The target is tetratricopeptide repeat protein 28 from Rotaria magnacalcarata.

Target sequence: MGDYTAALKALQNAYKIQEKTFQEGNQAFASTFSLYGRVYRSLKEYSKALSYFEKCLAIDRKALPEKHPHLGIRYSNIGDVHRLMGDYERALAFHQKALNIQENVKCNPLERATTYMNLGETYREMKDYTTALTYYQK

Starting minibinder: MKELFESFLKAAEKAKSPIDIIIIYSMFLTVVYKKSKSSSDFKEFEKYYQEVMKEFEFIVDEKERQ

Computed backbone of the complex, before any changes:
């Protein structure tokens, strides 16, 4: 069984350590915010999950080139939460942003395959099975 | 310090759940902070342990996909 209370307490401790040293928005917070987002996504608290993943994106966008693979990861996280919320238009938009990075820079082929599957899953949930199938075949 | 980081990453890779990996992540930061002489020492190691912290993100992601 997942003990999400323990995870949140652990993340609060990590955040307190970083807060003593760094100003808000510092890159040091990105991994801690990413883990917060994952916990709230698992708890189905999607608004909180989005808030933390968007904080990650804002940090990484300032620190990294526009087409850095880490930005693709942040876009995929946000798209995944939107899919879980049923906001398929936004889910597709964010997964397409991830794909655009992965097609224009050298990246792990599994990352691109994962993005194709995420797009297919989103179209399947929209009941556009023809489009979903085209992405699953890529 | 490298040996410490590798030990925490190895523990995270052996963990059975994403929850445990997040707990190990918090323990990692606590230990690094305590081994620093001051907050400015902790800040001086920032780039090094940030790379380790990103590895924790990847390990959690992999466990969630299993």
């Amino acid at each position: 069984m997942g003990d999400y209370t323990a995870a949140l307490k652990a993340l609060q401790n990590a955040y307190k350590i970083q807060e003593k040293t760094f100003q808000e928005g510092n890159q040091a917070f990105a991994s801690t915010f990413s883990l917060y987002g994952r916990v709230y996504r698992s708890l189905k608290e999607y608004s909180k999950a989005l808030s933390y993943f968007e904080k990650c994106l804002a940090i990484d966008r300032k620190a990294l080139p526009e087409k850095h693979p880490h930005l693709g990861i942040r876009y995929s996280n946000i798209g995944d939460v939107h899919r879980l919320m049923g906001d398929y238009e936004r889910a597709l938009a964010f997964h397409q942003k991830a794909l655009n990075i992965q097609e224009n820079v050298k990246c792990n082929p599994l990352e691109r395959a994962t993005t194709y599957m995420n797009l297919g899953e989103t179209y399947r949930e929209m009941k556009d099975y023809t489009t979903a199938l085209t992405y699953y075949q890529k | 310090m490298k040996e410490l980081f590798e030990s925490f990453l190895k523990a995270a890779e052996k963990a059975k759940s994403p929850i445990d990996i997040i707990i190990i992540y918090s323990m990692f930061l606590t230990v690094v902070y305590k081994k620093s002489k001051s907050s400015s020492d902790f800040k001086e190691f920032e780039k090094y342990y940030q790379e380790v912290m990103k590895e924790f993100e990847f390990i959690v992601d992999e466990k969630e996909r299993q």

Every structure and change in binding described here is computed, not measured.

## Design 1: Ile19Val/Met53Phe

The binder's Ile19, on helix 2, rests against target Asp3, Tyr4 and Ala7, while Met53, on helix 3, meets target Ser31. Predicted binding after Ile19Val/Met53Phe is better than that of the starting design, making this the running best.

Val19 keeps the same neighbors, Phe53 lies against target Ala28, and binder Gln50 gains a hydrogen bond to target Asn26. The rigid ring may pack better than flexible methionine, though either mutation could be responsible.

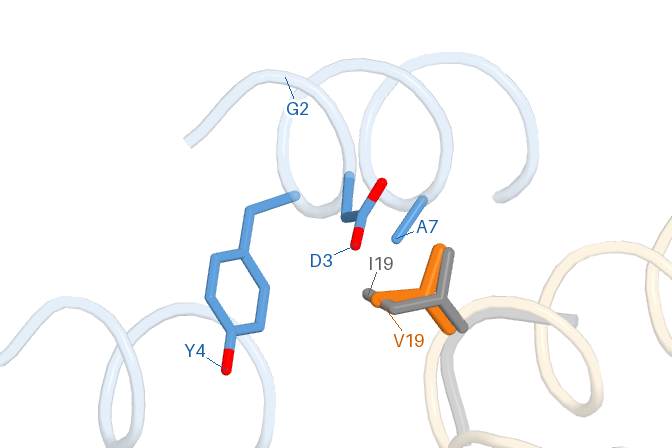
Ile19Val beside target Asp3, Tyr4 and Ala7, with the old side chain gray, the new one orange and target residues blue. Each close-up shows one of several predicted models, with close polar atoms joined by dashes; only those that persist from model to model count as bonds in the text.

## Design 2: Ile23Met/Glu64Gln

Binder Ile23 grazes target Ala6 and Ala10, and Glu64 forms salt bridges with target Arg38 and Arg41. When Ile23Met/Glu64Gln is introduced, the modelled complex is much weaker.

Met23 remains peripheral. Gln64 hydrogen-bonds to target Arg41 and Ser42, but a neutral amide cannot balance the arginines' charge, which probably explains the loss.

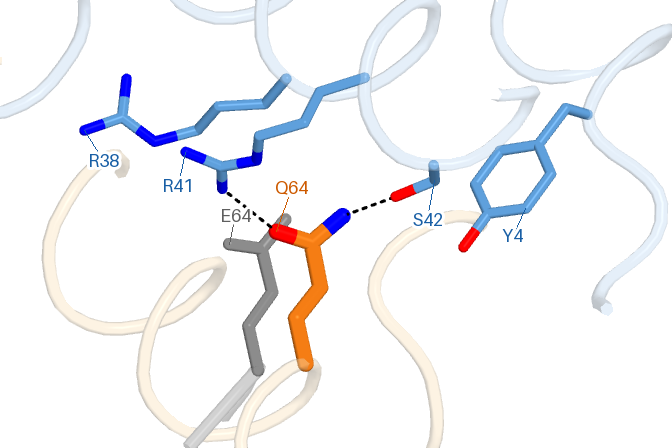
Glu64Gln near target Arg38, Arg41 and Ser42.

## Design 3: Lys54Asn/Glu57Asp

Binder Lys54 touches target His70 and pairs with target Asp60, but sits near the like-charged Arg74. Binder Glu57 bridges to that arginine and hydrogen-bonds to target Ser31 and Ser34. With Lys54Asn/Glu57Asp, binding is expected to fall sharply relative to the running best.

Asn54 meets target Ile73, and Asp57 switches to target Arg38. Aspartate keeps the charge but seems too short for glutamate's network.

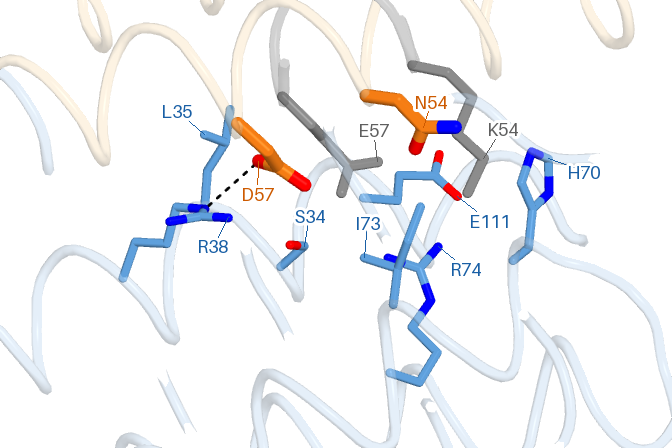
Lys54Asn/Glu57Asp with target Ser34, Arg38, Ile73 and Arg74.

## Design 4: Leu29Ala/Lys54Phe

Binder Leu29 lies against target Ala14 and Gln18, and Lys54 sits by target Asp60, His70 and Arg74. Following Leu29Ala/Lys54Phe, the binder is predicted to bind far more strongly, and both mutations join the running best.

Phe54 gives up the salt bridge but covers target His70 and Ile73 and removes the repulsion with Arg74. Ala29 keeps Ala14 and may make room for binder Tyr25, which now hydrogen-bonds to Gln18. Binder Glu46 also gains a hydrogen bond to target Asn26. The credit cannot be divided between the mutations.

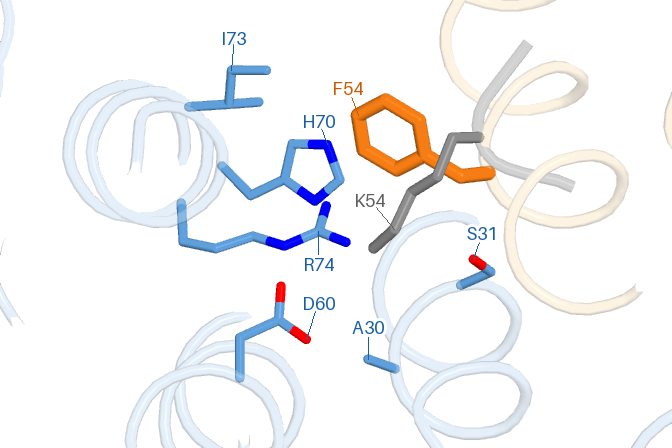
Lys54Phe among target Asp60, His70, Ile73 and Arg74.

## Design 5: Val32Ile/Ser40Pro

Binder Val32 brushes target Thr21 and Phe22, while Ser40, in a loop, has no lasting contact. Applied to the running best, Val32Ile/Ser40Pro is about neutral for predicted binding, and is not kept.

Ile32 reaches target Phe22 as binder Glu46 loses contact with it, perhaps an even trade. Pro40 stays clear of the target.

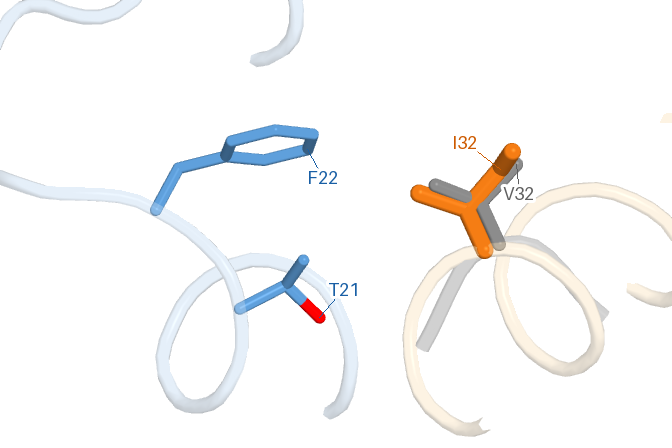
Val32Ile beside target Thr21 and Phe22.

## Design 6: Glu46Gln/Gln50Asn

Binder Glu46 and Gln50 both hydrogen-bond to target Asn26, and lean on target Phe22 and Gln27 respectively. Computed binding is essentially unaffected by Glu46Gln/Gln50Asn, so the running best stands.

Gln46 stays on Phe22 without its hydrogen bond, while Asn50 keeps its bond but packs less. This polar patch appears to tolerate conservative swaps.

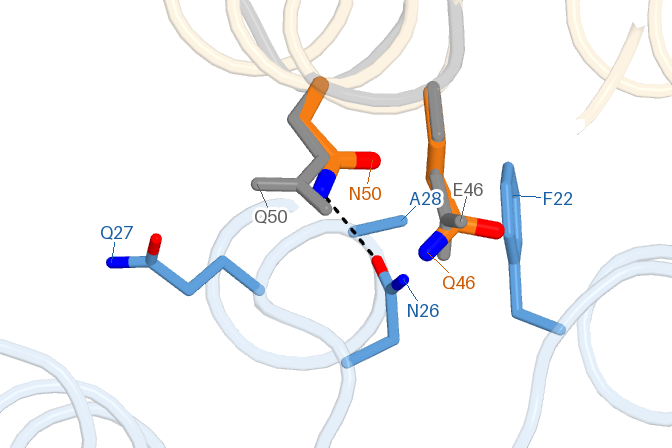
Glu46Gln/Gln50Asn near target Phe22, Asn26 and Gln27.

## Design 7: Tyr25Gln/Ala29Leu

Binder Tyr25 nestles among target Leu11, Ala14, Ser31, Thr32 and Leu35, hydrogen-bonding to Gln18 and Thr32. Nearby, binder Ala29 touches Ala14. Predicted binding after Tyr25Gln/Ala29Leu is far worse than that of the running best.

No reliable bound arrangement emerges. Leucine was accommodated at 29 in the starting design, so losing the tyrosine ring is the likelier main cause.

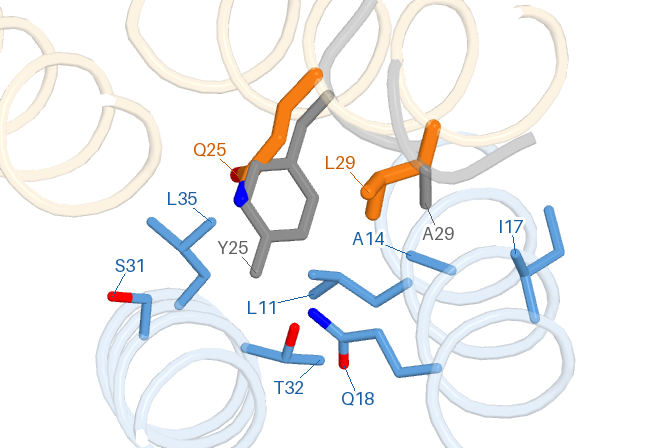
Tyr25Gln/Ala29Leu with target Leu11, Ala14, Gln18, Thr32 and Leu35.

## Design 8: Ala29Met/Asp61Ile

Binder Ala29 faces target Ala14, and Asp61 makes a salt bridge with target Arg38. When Ala29Met/Asp61Ile is introduced, the modelled complex is weaker.

Met29 extends to target Ile17 and Gln18, and Ile61 touches Arg38 without pairing with its charge. The lost salt bridge or crowding at 29 could outweigh the added packing.

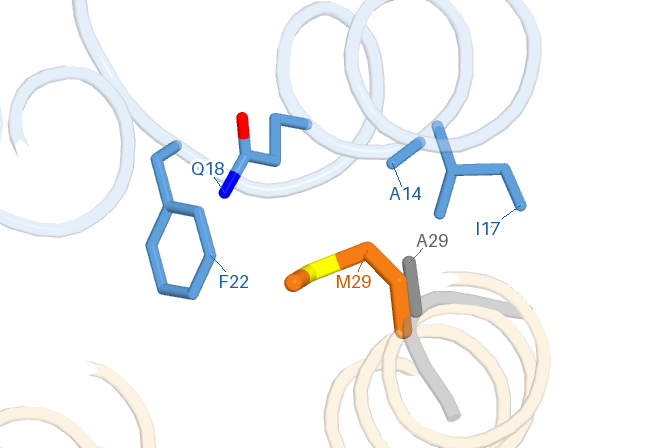
Ala29Met beside target Ala14, Ile17 and Gln18.

## Design 9: Ala29Ser/Glu64Asp

Binder Ala29 sits on target Ala14, while Glu64 pairs with target Arg38 and Arg41. With Ala29Ser/Glu64Asp, binding is expected to decrease relative to the running best.

Ser29 adds a hydrogen bond to target Gln18, but Asp64 only skims Arg41. Taken with Glu64Gln, this suggests that position 64 needs both charge and reach.

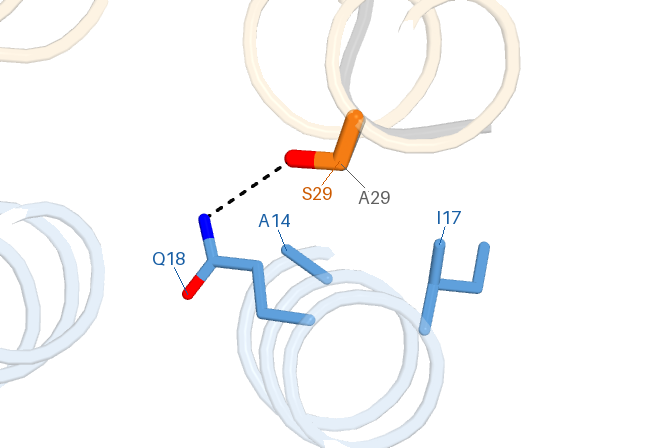
Ala29Ser near target Ala14 and Gln18.

## Design 10: Val19Gln/Tyr33Phe

Binder Val19 contacts target Asp3, Tyr4 and Ala7, and Tyr33 lies along target Ile17, Lys20 and Thr21. Following Val19Gln/Tyr33Phe, predicted binding is about as strong as before, and neither mutation is kept.

Gln19 retains Tyr4 and Ala7, and Phe33 keeps all the tyrosine's neighbors. Position 19 looks permissive, and the hydroxyl at 33 dispensable.

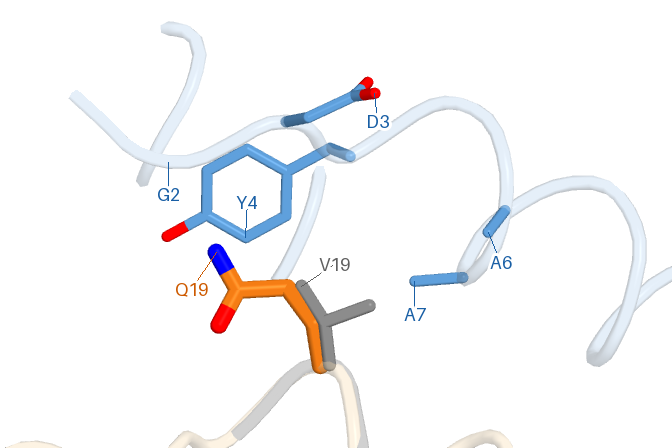
Val19Gln beside target Asp3, Tyr4 and Ala7.

## Design 11: Phe54Trp/Glu57Val

Binder Phe54 covers target His70 and Ile73. Glu57 touches target Leu35 besides bonding to Ser31, Ser34 and Arg74. Applied to the running best, Phe54Trp/Glu57Val disfavors binding in the prediction.

Trp54 adds contact with Arg74, and Val57 still fits against the serines and Leu35. Valine offers no hydrogen bonds or salt bridge, however, and the larger ring apparently cannot compensate.

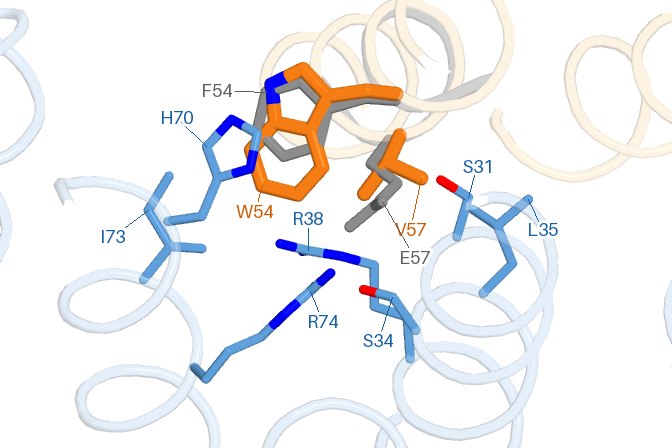
Phe54Trp/Glu57Val with target Ser31, Ser34, His70 and Arg74.

## Design 12: Ile23Trp/Val32Asn

Binder Ile23 lightly touches target Ala6 and Ala10, as Val32 does target Thr21 and Phe22. Computed binding is diminished by Ile23Trp/Val32Asn.

Both new side chains remain marginal, so their own contacts explain little. Binder Ile22 loses its hold on target Leu35, hinting at an indirect disturbance.

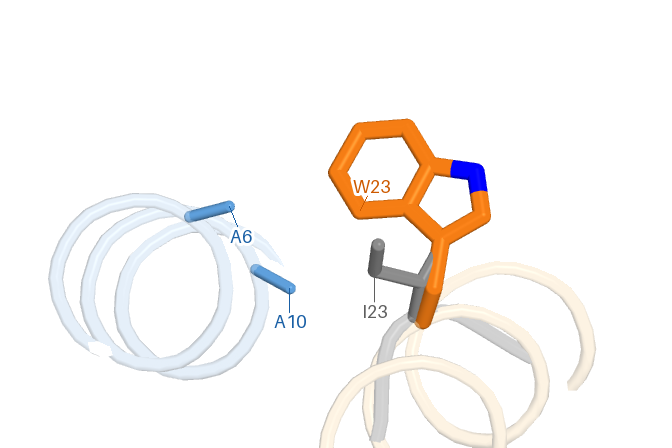
Ile23Trp near target Ala6 and Ala10.

## Design 13: Phe42Leu/Phe54Tyr

Binder Phe42 rests on target Thr21 and Phe22, and Phe54 on target His70 and Ile73. Predicted binding after Phe42Leu/Phe54Tyr is worse than that of the running best.

Leu42 only brushes Thr21, and Tyr54 keeps His70 but loses Ile73. Each gives up nonpolar packing, so either could account for the decline.

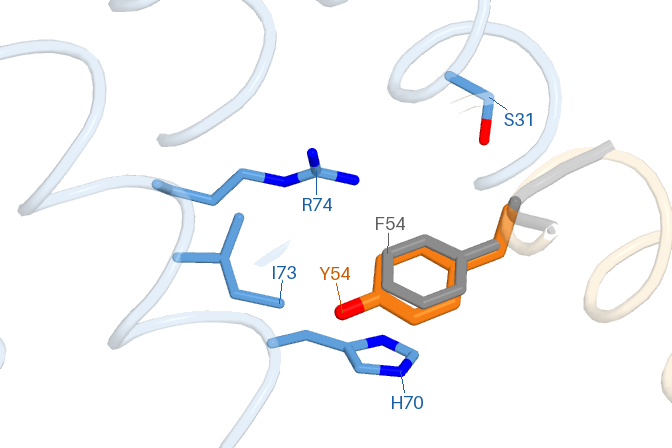
Phe54Tyr beside target His70 and Ile73.

## Design 14: Tyr25Arg/Arg65Glu

Binder Tyr25 fills the site between target Leu11, Ala14, Thr32 and Leu35, whereas Arg65 just grazes target Thr114. When Tyr25Arg/Arg65Glu is introduced, the modelled complex is much weaker.

The binder's placement becomes uncertain. Since Arg65 made so little contact, the probable cause is a charged, flexible side chain replacing the ring in a largely nonpolar site.

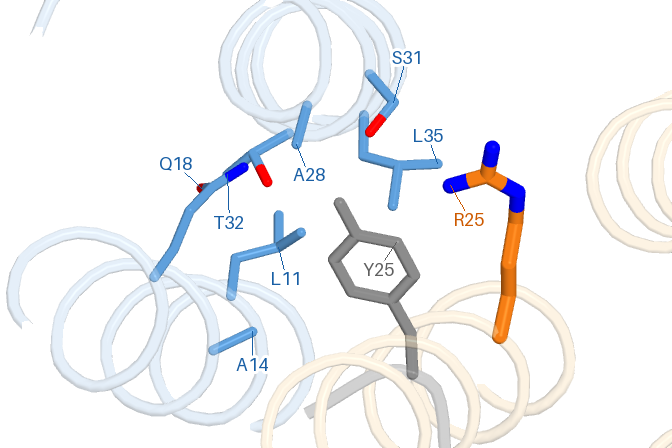
Tyr25Arg with target Leu11, Ala14, Thr32 and Leu35.

## Design 15: Glu46Met/Tyr49Asp

Binder Glu46 contacts target Phe22 and hydrogen-bonds to target Asn26, while Tyr49 skims Phe22. With Glu46Met/Tyr49Asp, binding is expected to decrease relative to the running best.

Met46 keeps only Phe22, Asp49 makes no stable contact, and binder Phe42 comes away from target Thr21 and Phe22. Gln46 shed the same hydrogen bond without evident cost, so the loosened packing is a better suspect.

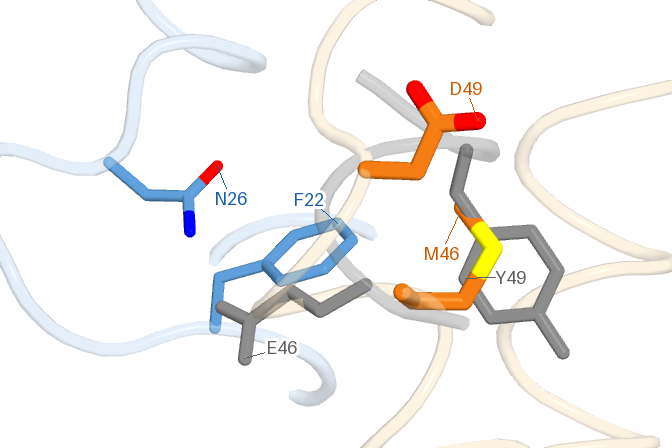
Glu46Met/Tyr49Asp near target Phe22 and Asn26.

## Design 16: Gln50Val/Glu57Lys

Binder Gln50 hydrogen-bonds to target Asn26, and Glu57 links target Ser31, Ser34 and Arg74. Following Gln50Val/Glu57Lys, the binder is predicted to bind far more weakly.

Val50 touches target Gln27 but loses the hydrogen bond. Lys57 abandons the serine bonds and puts positive charge beside Arg74. Turning attraction into repulsion likely does much of the damage.

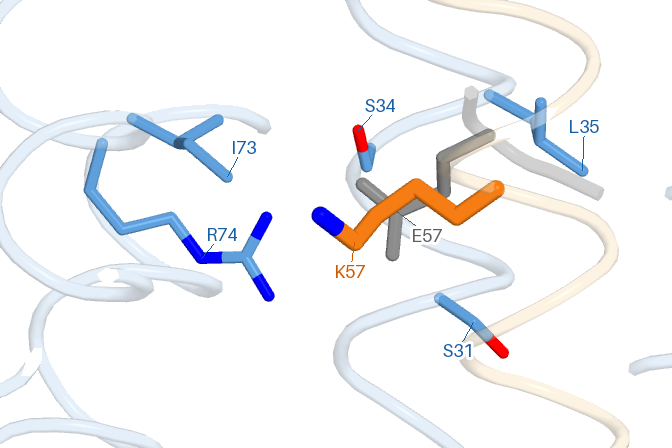
Glu57Lys beside target Ser31, Ser34 and Arg74.

## Design 17: Ile23Glu/Gln50Asn

Binder Ile23 sits at the fringe of target Ala6 and Ala10, and Gln50 meets target Asn26 and Gln27. Applied to the running best, Ile23Glu/Gln50Asn leaves predicted binding about level, and is not carried forward.

Glu23 is equally peripheral, which may be why its charge is tolerated. Asn50 again preserves the hydrogen bond to Asn26.

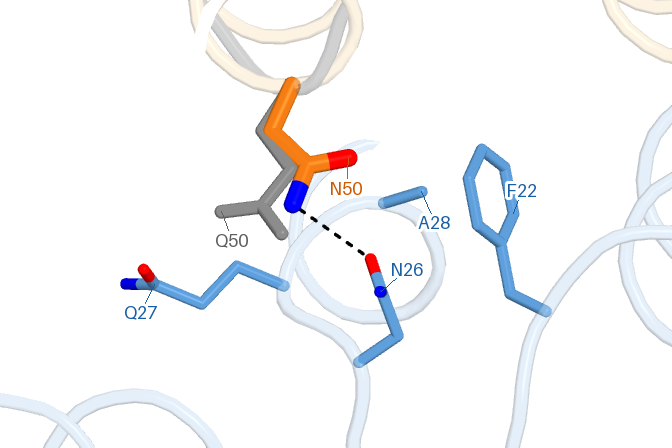
Gln50Asn near target Asn26 and Gln27.

## Design 18: Glu46Leu/Glu57Leu

Binder Glu46 engages target Phe22 and Asn26, while Glu57 bonds to target Ser31, Ser34 and Arg74. Computed binding is greatly diminished by Glu46Leu/Glu57Leu.

No dependable complex is obtained, leaving no contacts to inspect. Leucine can make none of these polar bonds, and earlier variants point to 57 as the more sensitive position, though 46 may contribute.

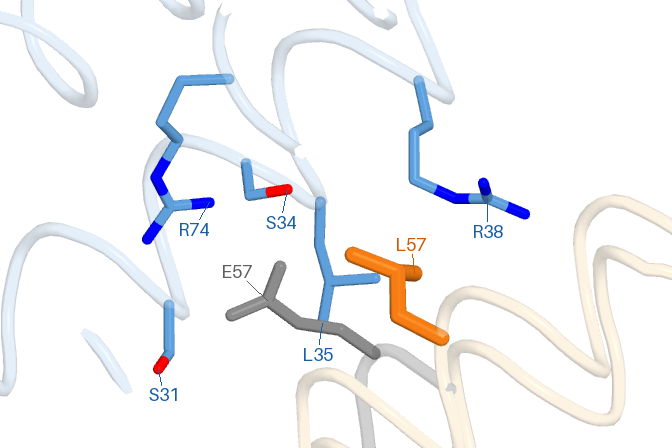
Glu57Leu with target Ser31, Ser34 and Arg74.

## Design 19: Tyr25Met/Glu46Trp

Binder Tyr25 spans target Leu11, Ala14 and Leu35 and bonds to Gln18 and Thr32. Binder Glu46 sits by target Phe22 and Asn26. Predicted binding after Tyr25Met/Glu46Trp is far worse than that of the running best.

Met25 holds only Leu35, while Trp46 spreads across target Gln18, Phe22 and Ala28. The binder shifts, and its Ser26 loses a hydrogen bond to target Asn13. Hydrophobicity alone seems unable to replace tyrosine, although the bulky tryptophan may also displace the binder.

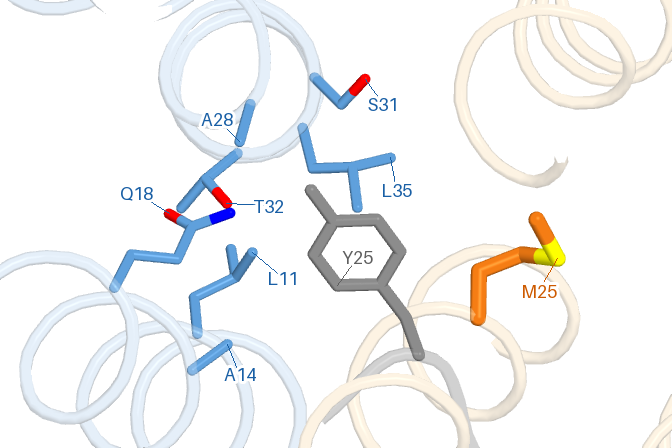
Tyr25Met among target Leu11, Ala14, Thr32 and Leu35.

## What the target wants

The best design overall is Design 4, carrying Ile19Val/Leu29Ala/Met53Phe/Lys54Phe, with predicted binding far better than at the start and a confidently modelled interface.

Final sequence: MKELFESFLKAAEKAKSPVDIIIIYSMFATVVYKKSKSSSDFKEFEKYYQEVFFEFEFIVDEKERQ

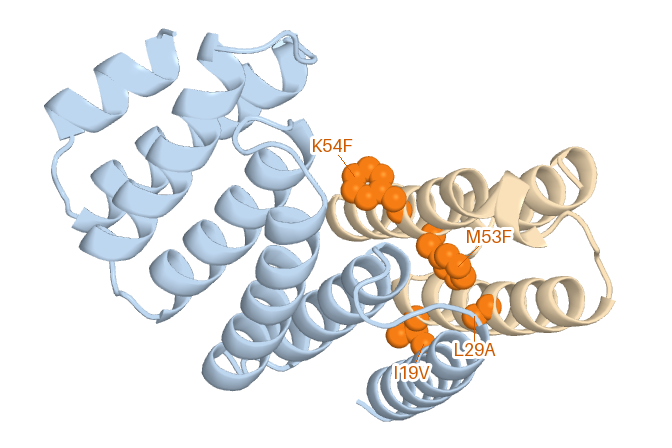
The final complex, with the target pale blue, the binder pale orange and side chains that differ from the start as orange spheres.

Mutations always came in pairs, so preferences at single positions are inferences. On binder helix 2, the predictions favor Tyr25, whose ring fills a largely nonpolar site while it hydrogen-bonds to target Gln18 and Thr32. They also favor a small alanine at 29 and a ring at 33. Binder Ile22 and Ser26, never varied, add packing and hydrogen bonds.

On helix 3, the predictions favor phenylalanine at 42 and 53 around target Phe22, and at 54 against target His70 and Ile73. An amide at 50 suits target Asn26, and 46 accepts glutamate or glutamine. The target's arginines call for acids: Glu57 for Arg74, Asp61 for Arg38, and Glu64 for Arg38 and Arg41.

Binder positions 19, 23, 32 and 40 each tolerate some change. The predictions argue against replacing Tyr25, shortening or neutralizing Glu57 or Glu64, placing positive charge near target Arg74, and trading polar bonds for extra bulk.